# Reading a nanobody interface on a sulfur carrier protein

The surface this nanobody covers is a patch of β-strands and loops, bordered by a helix, that mixes nonpolar side chains with a few charged ones. It belongs to the molybdopterin synthase sulfur carrier subunit from Bacillales.

Target sequence: MITLLFFASLKEAVGNGQMSIAYEPITIEQLKRQIEVKYGVNLQNVMVAVNEEYAQENQRLQPGDVIAFIPPVSGG

Starting nanobody: QVQLQESGGGLVQPGGSLRLSCAASGSISSFDFLGWYRQAPGKQRELVAAIVLKKLQVYADSVKGRFTISRDNAKNTVYLQMNSLKPEDTAVYYCTAWSRRTGVDYWGQGTQVTVSS

Structure prediction before any mutation:
């Protein structure tokens, strides 16, 4: 099981601040693409933290990971 | 149930400093998102700074290097130190908190910051 957290504008766009998904042996980059397709969102400039530490795009998921999506902080 | 109350806003000249405080009626140590938004007249509310996952600090590009977010868990208070203020920082500043446990967004009533000569 993987826990996904969405903050701020991403929470509003996805419609939930928290969800669980089945574990898959994929990278953060691949996970971002899956979420973009499923929810119609753009995650290109979104920062990702895994278990409370910033993560790299090529980092692979592990069972039990908590993955947080932190939107770019820019003015309108 | 947590209540948030901002203070520290006011009128300040360009280049000046203010420190905003957000006092919570309960513990803030468990929140996954503690942050400050601002809204200027005719504009959308924008995120200014946040503490995410208890320790990761995030800042809008327009305030990086000038604003610092911090917290004091013992006092259940979140702070925004605003230095080198500019007229474009004029807005109502709102404190907000969110936790995965409850899923509830908490908001303060806002405090006005006006930067004018």
């Amino acid at each position: 099981m993987i826990t996904l957290l969405f903050f701020a504008s991403l929470k509003e766009a996805v419609g939930n601040g928290q969800m669980s998904i089945a574990y898959e042996p994929i990278t953060i980059e691949q996970l971002k693409r899956q979420i973009e397709v499923k929810y119609g969102v753009n995650l290109q400039n979104v920062m990702v933290a895994v278990n409370e530490e910033y993560a790299q795009e090529n980092q692979r998921l592990q069972p039990g990971d908590v993955i947080a999506f932190i939107p770019p902080v820019s003015g309108g | 149930q947590v209540q948030l109350q901002e203070s520290g806003g006011g009128l300040v000249q360009p280049g000046g400093s203010l420190r905003l405080s957000c006092a919570a009626s309960g513990s803030i140590s468990s929140f996954d998102f503690l942050g400050w938004y601002r809204q200027a007249p005719g504009k959308q509310r924008e995120l200014v700074a946040a503490i995410v996952l208890k320790k990761l600090q995030v800042y809008a590009d327009s305030v990086k290097g000038r604003f610092t977010i911090s917290r004091d868990n013992a006092k259940n208070t979140v702070y925004l130190q605003m230095n080198s203020l500019k007229p474009e920082d004029t807005a109502v500043y709102y404190c907000t908190a969110w936790s995965r446990r409850t899923g509830v967004d908490y908001w303060g009533q806002g405090t006005q910051v006006t930067v004018s000569s």

Residues are numbered sequentially along each chain, without an antibody numbering scheme. Nothing here was tested at the bench: all structures and effects on binding are a model's predictions.

At the start, all three binding loops (CDR1, CDR2 and CDR3) meet the target's Phe7. Each candidate is compared with the baseline, the best design so far.

## 1. Valine 58 to tryptophan

What does a much larger side chain do here in CDR2?

Result: Predicted affinity is about unchanged, so the baseline stays. Val58 touches the target's Val73; tryptophan adds the target's Ile70 and a hydrogen bond to its Pro71 backbone. However, the binder's framework loses several contacts with Val73, which may cancel the gain.

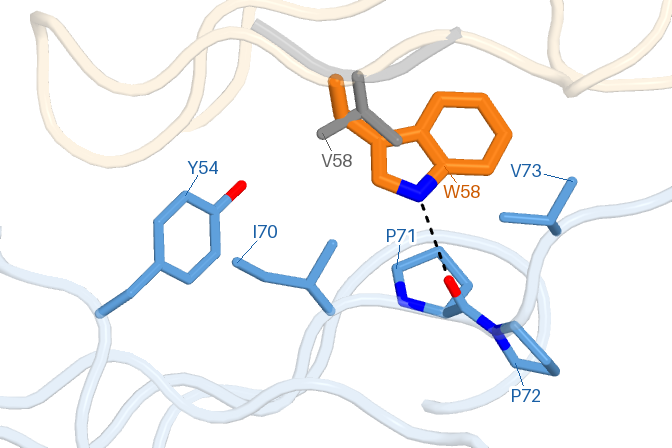
Valine 58 to tryptophan near the target's Ile70, Pro71 and Val73, with the old side chain gray, the new one orange and target residues blue. Throughout, dashed lines are the polar contacts of just the one model drawn; a bond that most other predictions lack is treated as absent in the text.

## 2. Aspartate 105 to arginine

What follows from reversing this CDR3 charge?

Result: The candidate is a far poorer predicted binder. Asp105 forms a salt bridge with the target's Lys11, and arginine would set two positive charges together. Repulsion is plausible, though the candidate cannot be placed reliably on the target.

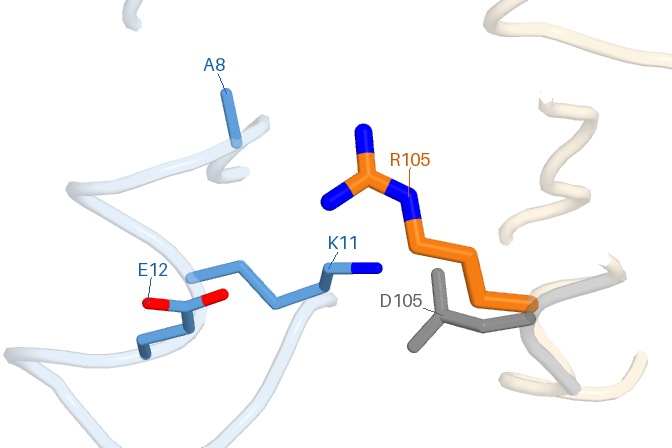
Aspartate 105 to arginine, overlaid on the baseline's pose, near the target's Lys11 and Glu12.

## 3. Valine 52 to isoleucine

Does one extra carbon in CDR2 matter?

Result: The substitution is expected to enhance affinity and joins the baseline. Both side chains rest against the target's Phe7 and Ile70, so isoleucine probably fills the same nonpolar space more fully. The gain comes although the binder's Ala60 and Asp61 lose contact with the target's Val73.

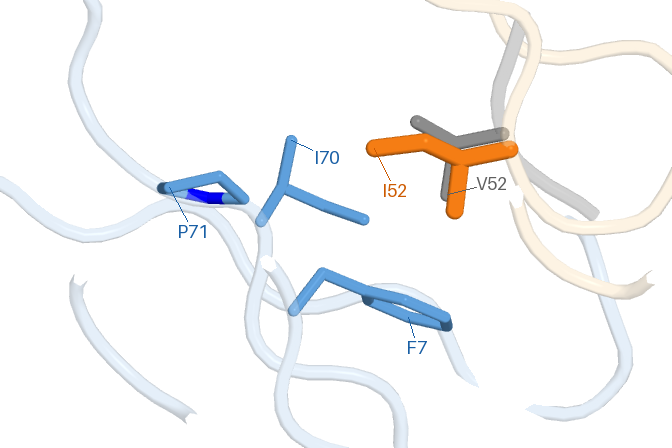
Valine 52 to isoleucine beside the target's Phe7, Ile70 and Pro71.

## 4. Tryptophan 98 to glutamine

How does a smaller, polar residue fare in CDR3?

Result: It is expected to reduce affinity sharply. Trp98 spreads across the target's Phe7, Lys11 and Gly17, a broad footprint that glutamine probably cannot match. No dependable binding pose emerges.

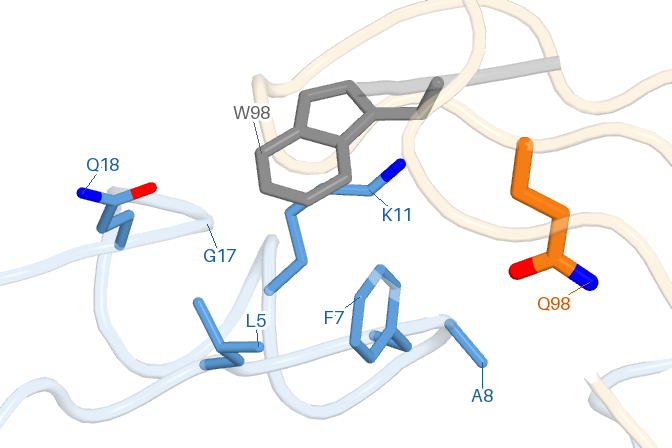
Tryptophan 98 to glutamine near the target's Phe7, Lys11 and Gly17.

## 5. Lysine 54 to arginine and valine 58 to isoleucine

What do two conservative CDR2 substitutions do together?

Result: They give a better predicted binder, and both are carried forward. Lys54 has no consistent partner, whereas arginine grazes the target's Glu52. Ile58 keeps valine's contact with the target's Val73 and adds Pro71. Either substitution could be responsible.

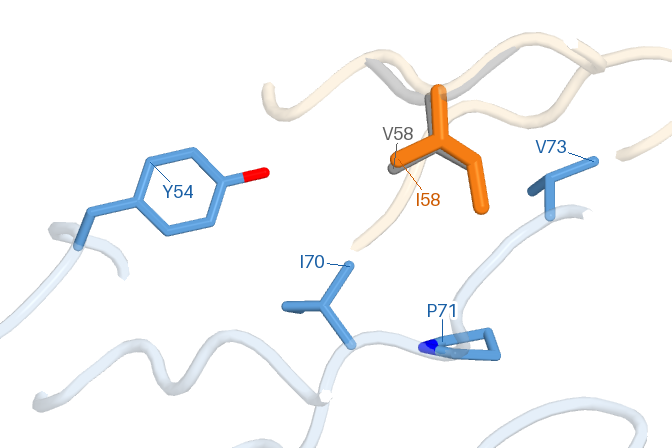
Valine 58 to isoleucine beside the target's Pro71 and Val73.

## 6. Isoleucine 52 to valine and arginine 101 to glutamate

What if position 52 reverts while a CDR3 charge flips?

Result: This candidate is a poorer predicted binder. Val52 retains the target's Phe7 and Ile70, but the binder's residues 52 and 58 both lose the target's Pro71. New framework contacts appear, while residue 101 has no regular partner in either form. Candidate 3 suggests the reversion contributes, without ruling out the charge change.

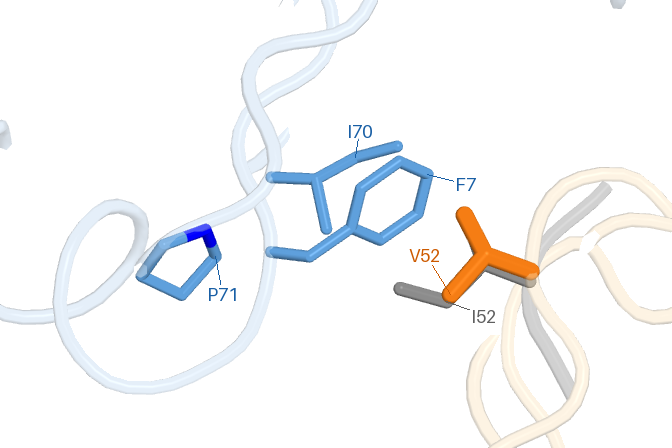
Isoleucine 52 to valine beside the target's Phe7, Ile70 and Pro71.

## 7. Phenylalanine 33 to isoleucine

How does a branched side chain compare with a ring in CDR1?

Result: The substitution is expected to reduce affinity greatly. Phe33 lies against the target's Phe7 and Ala8, while the candidate's placement is uncertain. Isoleucine is also hydrophobic, so the ring's size or flat shape may be what counts.

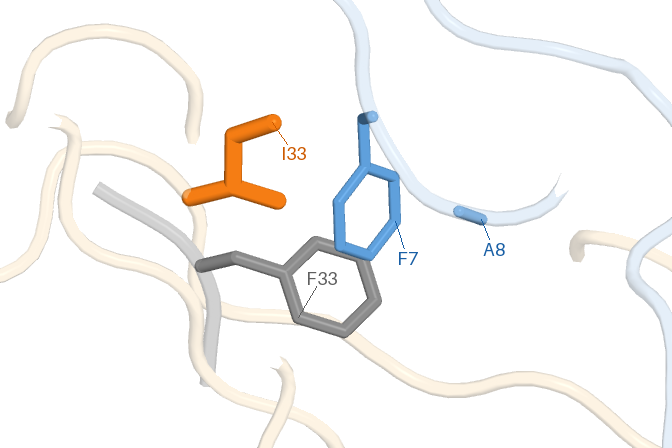
Phenylalanine 33 to isoleucine near the target's Phe7 and Ala8.

## 8. Aspartate 32 to histidine

What does histidine do next door in CDR1?

Result: It makes a much poorer predicted binder. Asp32 sits against the target's Phe7, which histidine only brushes, and the binder's Ile52 loses the target's Pro71. Aspartate's compact shape or charge may help the loop sit properly.

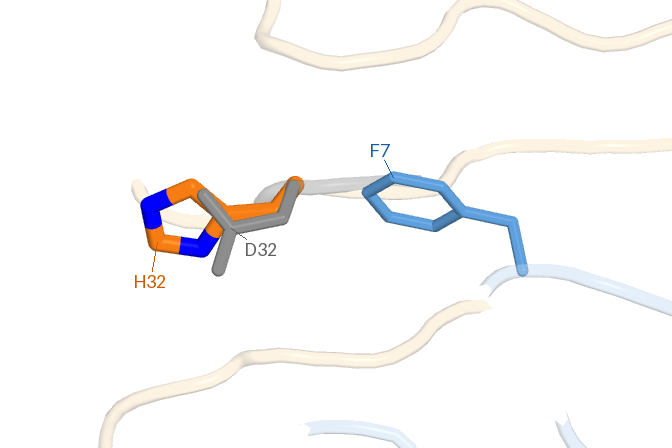
Aspartate 32 to histidine beside the target's Phe7.

## 9. Leucine 53 to lysine and tyrosine 59 to leucine

How does CDR2 respond to gaining a charge and losing a ring?

Result: The pair is expected to reduce affinity steeply, and leaves the pose uncertain. Leu53 nestles among the target's Phe7, Glu52 and Ala68, whereas Tyr59 only skims its Val73. A charge in leucine's largely nonpolar site is the likelier cause, but neither substitution is tested alone.

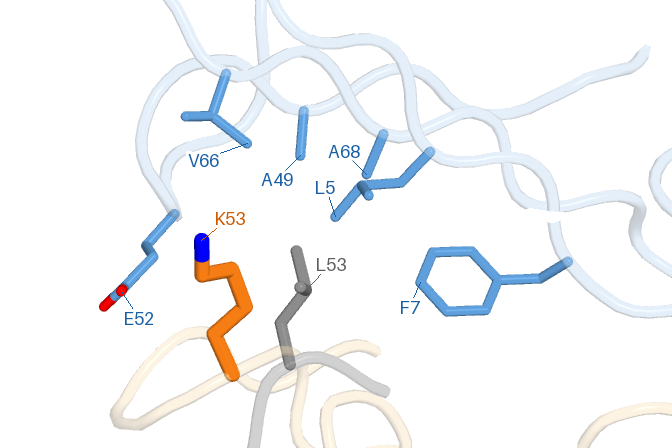
Leucine 53 to lysine near the target's Phe7, Glu52 and Ala68.

## 10. Leucine 56 to phenylalanine

What does an aromatic ring do at this CDR2 position?

Result: The candidate is a better predicted binder and becomes the baseline. Leucine reaches only the target's Tyr54, while phenylalanine also meets its Met47, Ala49, Glu52 and Ile70. Covering this mostly hydrophobic patch probably outweighs the contacts lost between the binder's Phe33 and Ile52 and the target's Ala8 and Pro71, respectively.

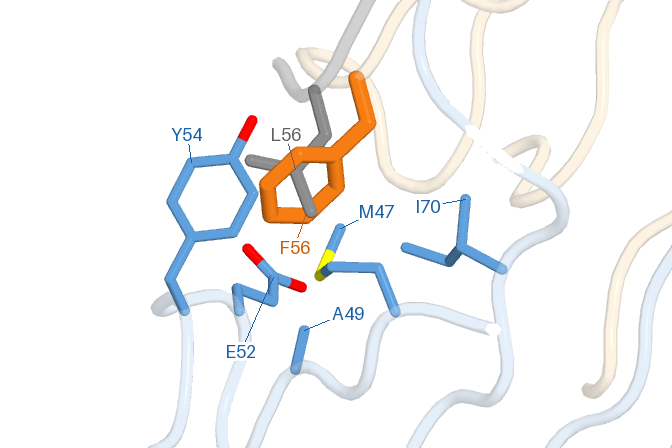
Leucine 56 to phenylalanine among the target's Met47, Ala49, Glu52, Tyr54 and Ile70.

## 11. Tyrosine 59 to asparagine

Does a small polar residue at the end of CDR2 change anything?

Result: Predicted affinity stays about level, and the baseline stands. Tyr59 has no lasting contact in this baseline; Asn59 hydrogen-bonds through its backbone to the target's Ser74. Such bonds near the target's tail may simply replace bonds to water.

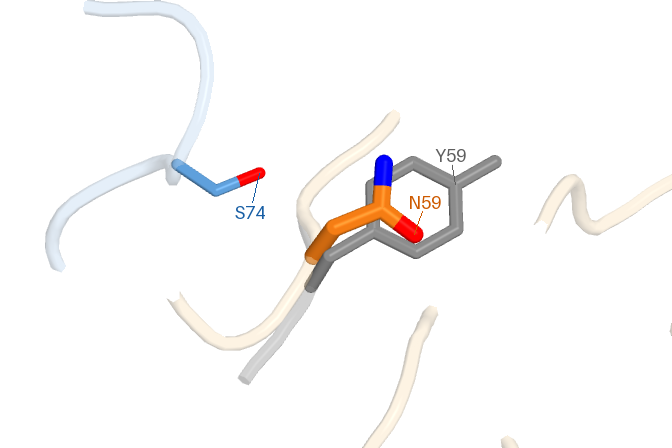
Tyrosine 59 to asparagine beside the target's Ser74.

## 12. Glutamine 57 to lysine

What about another positive charge in CDR2?

Result: The candidate is a comparable predicted binder and is not adopted. Gln57 has no stable target contact, and lysine scarcely reaches the target's Val73. The charge appears to find no partner.

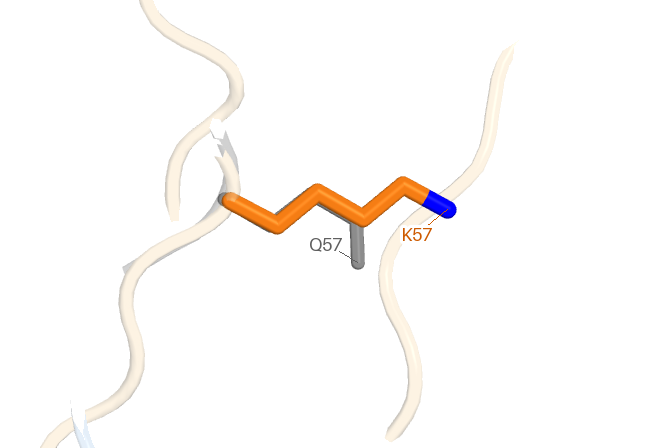
Glutamine 57 to lysine, with no target residue close enough to draw.

## 13. Tryptophan 98 to glutamine

How does this substitution fare in the current baseline?

Result: Again it gives a far poorer predicted binder. Glutamine hydrogen-bonds to the target's Lys11 but gives up tryptophan's contacts with Phe7, Gly17 and Gln18. The binder's Asp32 and Leu53 also lose contacts. A hydrogen bond seems a poor exchange for the broad ring.

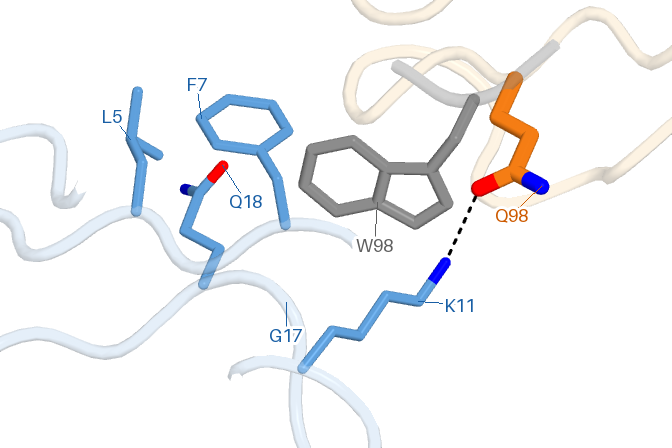
Tryptophan 98 to glutamine near the target's Phe7, Lys11, Gly17 and Gln18.

## 14. Isoleucine 52 to tyrosine

What happens when this CDR2 residue grows further?

Result: Tyrosine is expected to reduce affinity. It touches the target's Phe7 and Ile70 just as isoleucine does, so the contacts give no clear reason. Taken with valine, the outcome suggests a space best matched by a medium-sized aliphatic side chain.

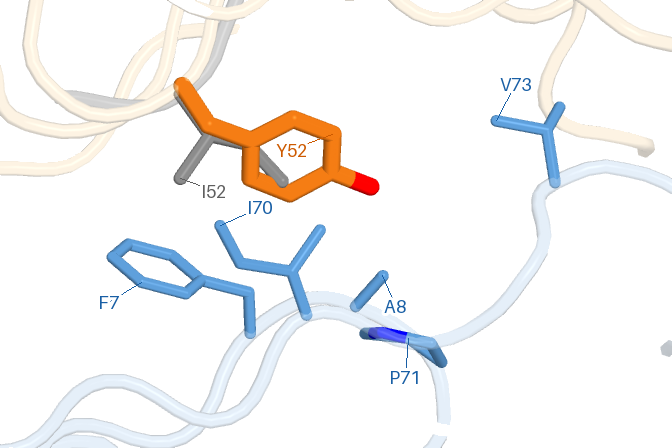
Isoleucine 52 to tyrosine beside the target's Phe7 and Ile70.

## 15. Phenylalanine 33 to isoleucine

Does the current baseline respond differently to this CDR1 substitution?

Result: No, the candidate is again a much poorer predicted binder. Both residues touch the target's Phe7, so the partners alone do not explain it. Ring-against-ring packing may offer something isoleucine cannot.

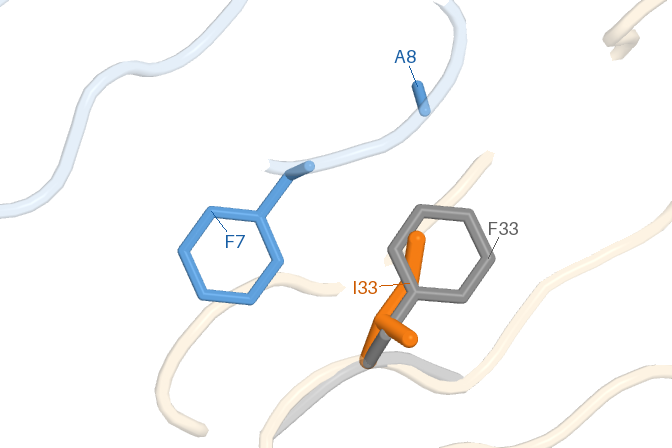
Phenylalanine 33 to isoleucine beside the target's Phe7 and Ala8.

## 16. Aspartate 32 to phenylalanine

How does a nonpolar ring compare with aspartate in CDR1?

Result: It is expected to reduce affinity severely. Phenylalanine keeps the target's Phe7 and adds Leu5, while the binder's Leu53 trades the target's Glu52 for Ala68. These contacts do not account for the drop. As with histidine, added bulk or lost charge may be to blame.

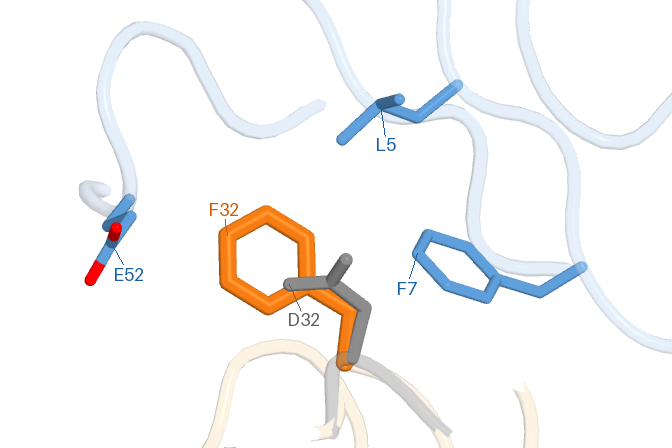
Aspartate 32 to phenylalanine near the target's Leu5, Phe7 and Glu52.

## 17. Leucine 53 to glutamate and arginine 100 to methionine

What comes of adding an acid to CDR2 and removing a base from CDR3?

Result: The candidate is a far poorer predicted binder, with no reliable pose. Glutamate would put a negative charge where Leu53 meets the target's Phe7 and acidic Glu52. Methionine replaces an arginine that lies against the target's Leu5 and Gln18. Either substitution could be costly.

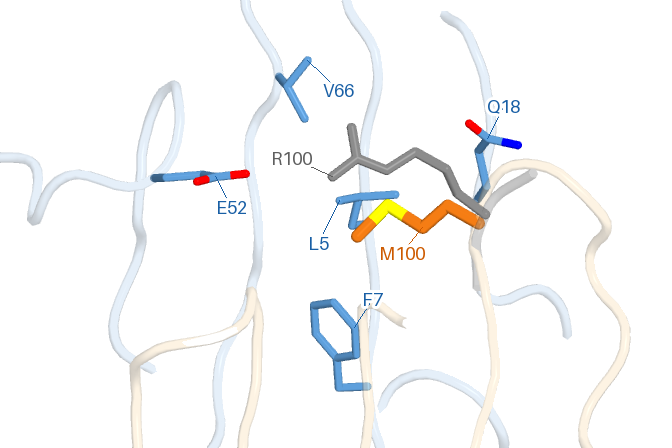
Arginine 100 to methionine, overlaid on the baseline's pose, near the target's Leu5 and Gln18.

## 18. Arginine 54 to glutamate and phenylalanine 56 to leucine

What if CDR2 reverses a charge while position 56 reverts?

Result: The pair is expected to reduce affinity. In this baseline Arg54 forms a salt bridge with the target's Glu52, which glutamate cannot keep. Leu56 retains only the target's Tyr54, and the binder's Lys55 loses a hydrogen bond. Candidate 10 implicates the missing ring; the charge reversal's share is unknown.

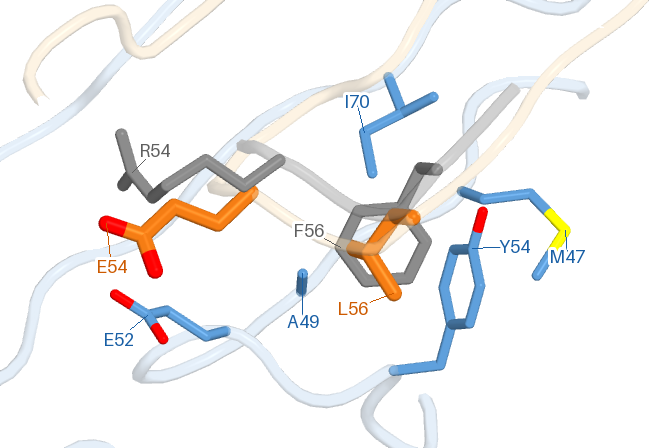
Arginine 54 to glutamate and phenylalanine 56 to leucine near the target's Met47, Glu52, Tyr54 and Ile70.

## The final design

Candidate 10 is the best overall, carrying Ile52, Arg54, Phe56 and Ile58. It is a far better predicted binder than the starting nanobody, and its interface is modelled with confidence.

Final sequence: QVQLQESGGGLVQPGGSLRLSCAASGSISSFDFLGWYRQAPGKQRELVAAIILRKFQIYADSVKGRFTISRDNAKNTVYLQMNSLKPEDTAVYYCTAWSRRTGVDYWGQGTQVTVSS

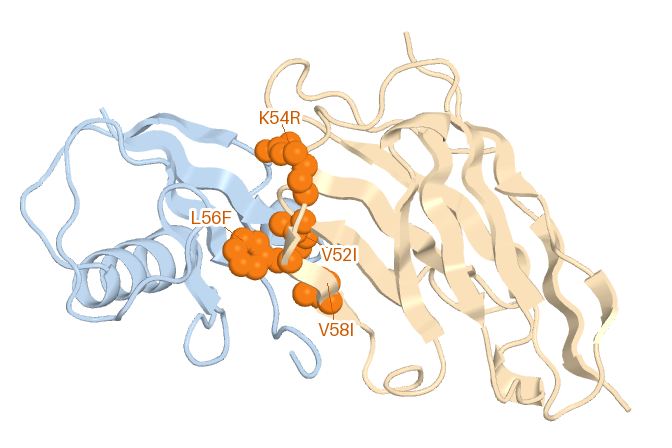
The final complex, with the target pale blue, the binder pale orange and side chains that differ from the start as orange spheres.

## What this target wants

The predictions favor a close fit around the target's Phe7: aromatic rings at binder positions 33 and 98, aspartate at 32 and isoleucine at 52. Leucine at 53 also seems worth keeping, though it changes only alongside other residues. Phenylalanine at 56 is favored for the neighboring hydrophobic patch, while positions 57 to 59 appear more tolerant.

Around this core, the models pair opposite charges: the binder's Asp105 with the target's Lys11, and its Arg54 and Lys55 with the target's Glu52 and Glu53. Only the first pairing is probed on its own.

The predictions argue against removing the rings at 33, 56 or 98, introducing rings at 32 or 52, placing a positive charge at 105 and, less certainly, putting either charge at 53. They favor side chains that match the space available, since extra contacts alone do not reliably make a better predicted binder.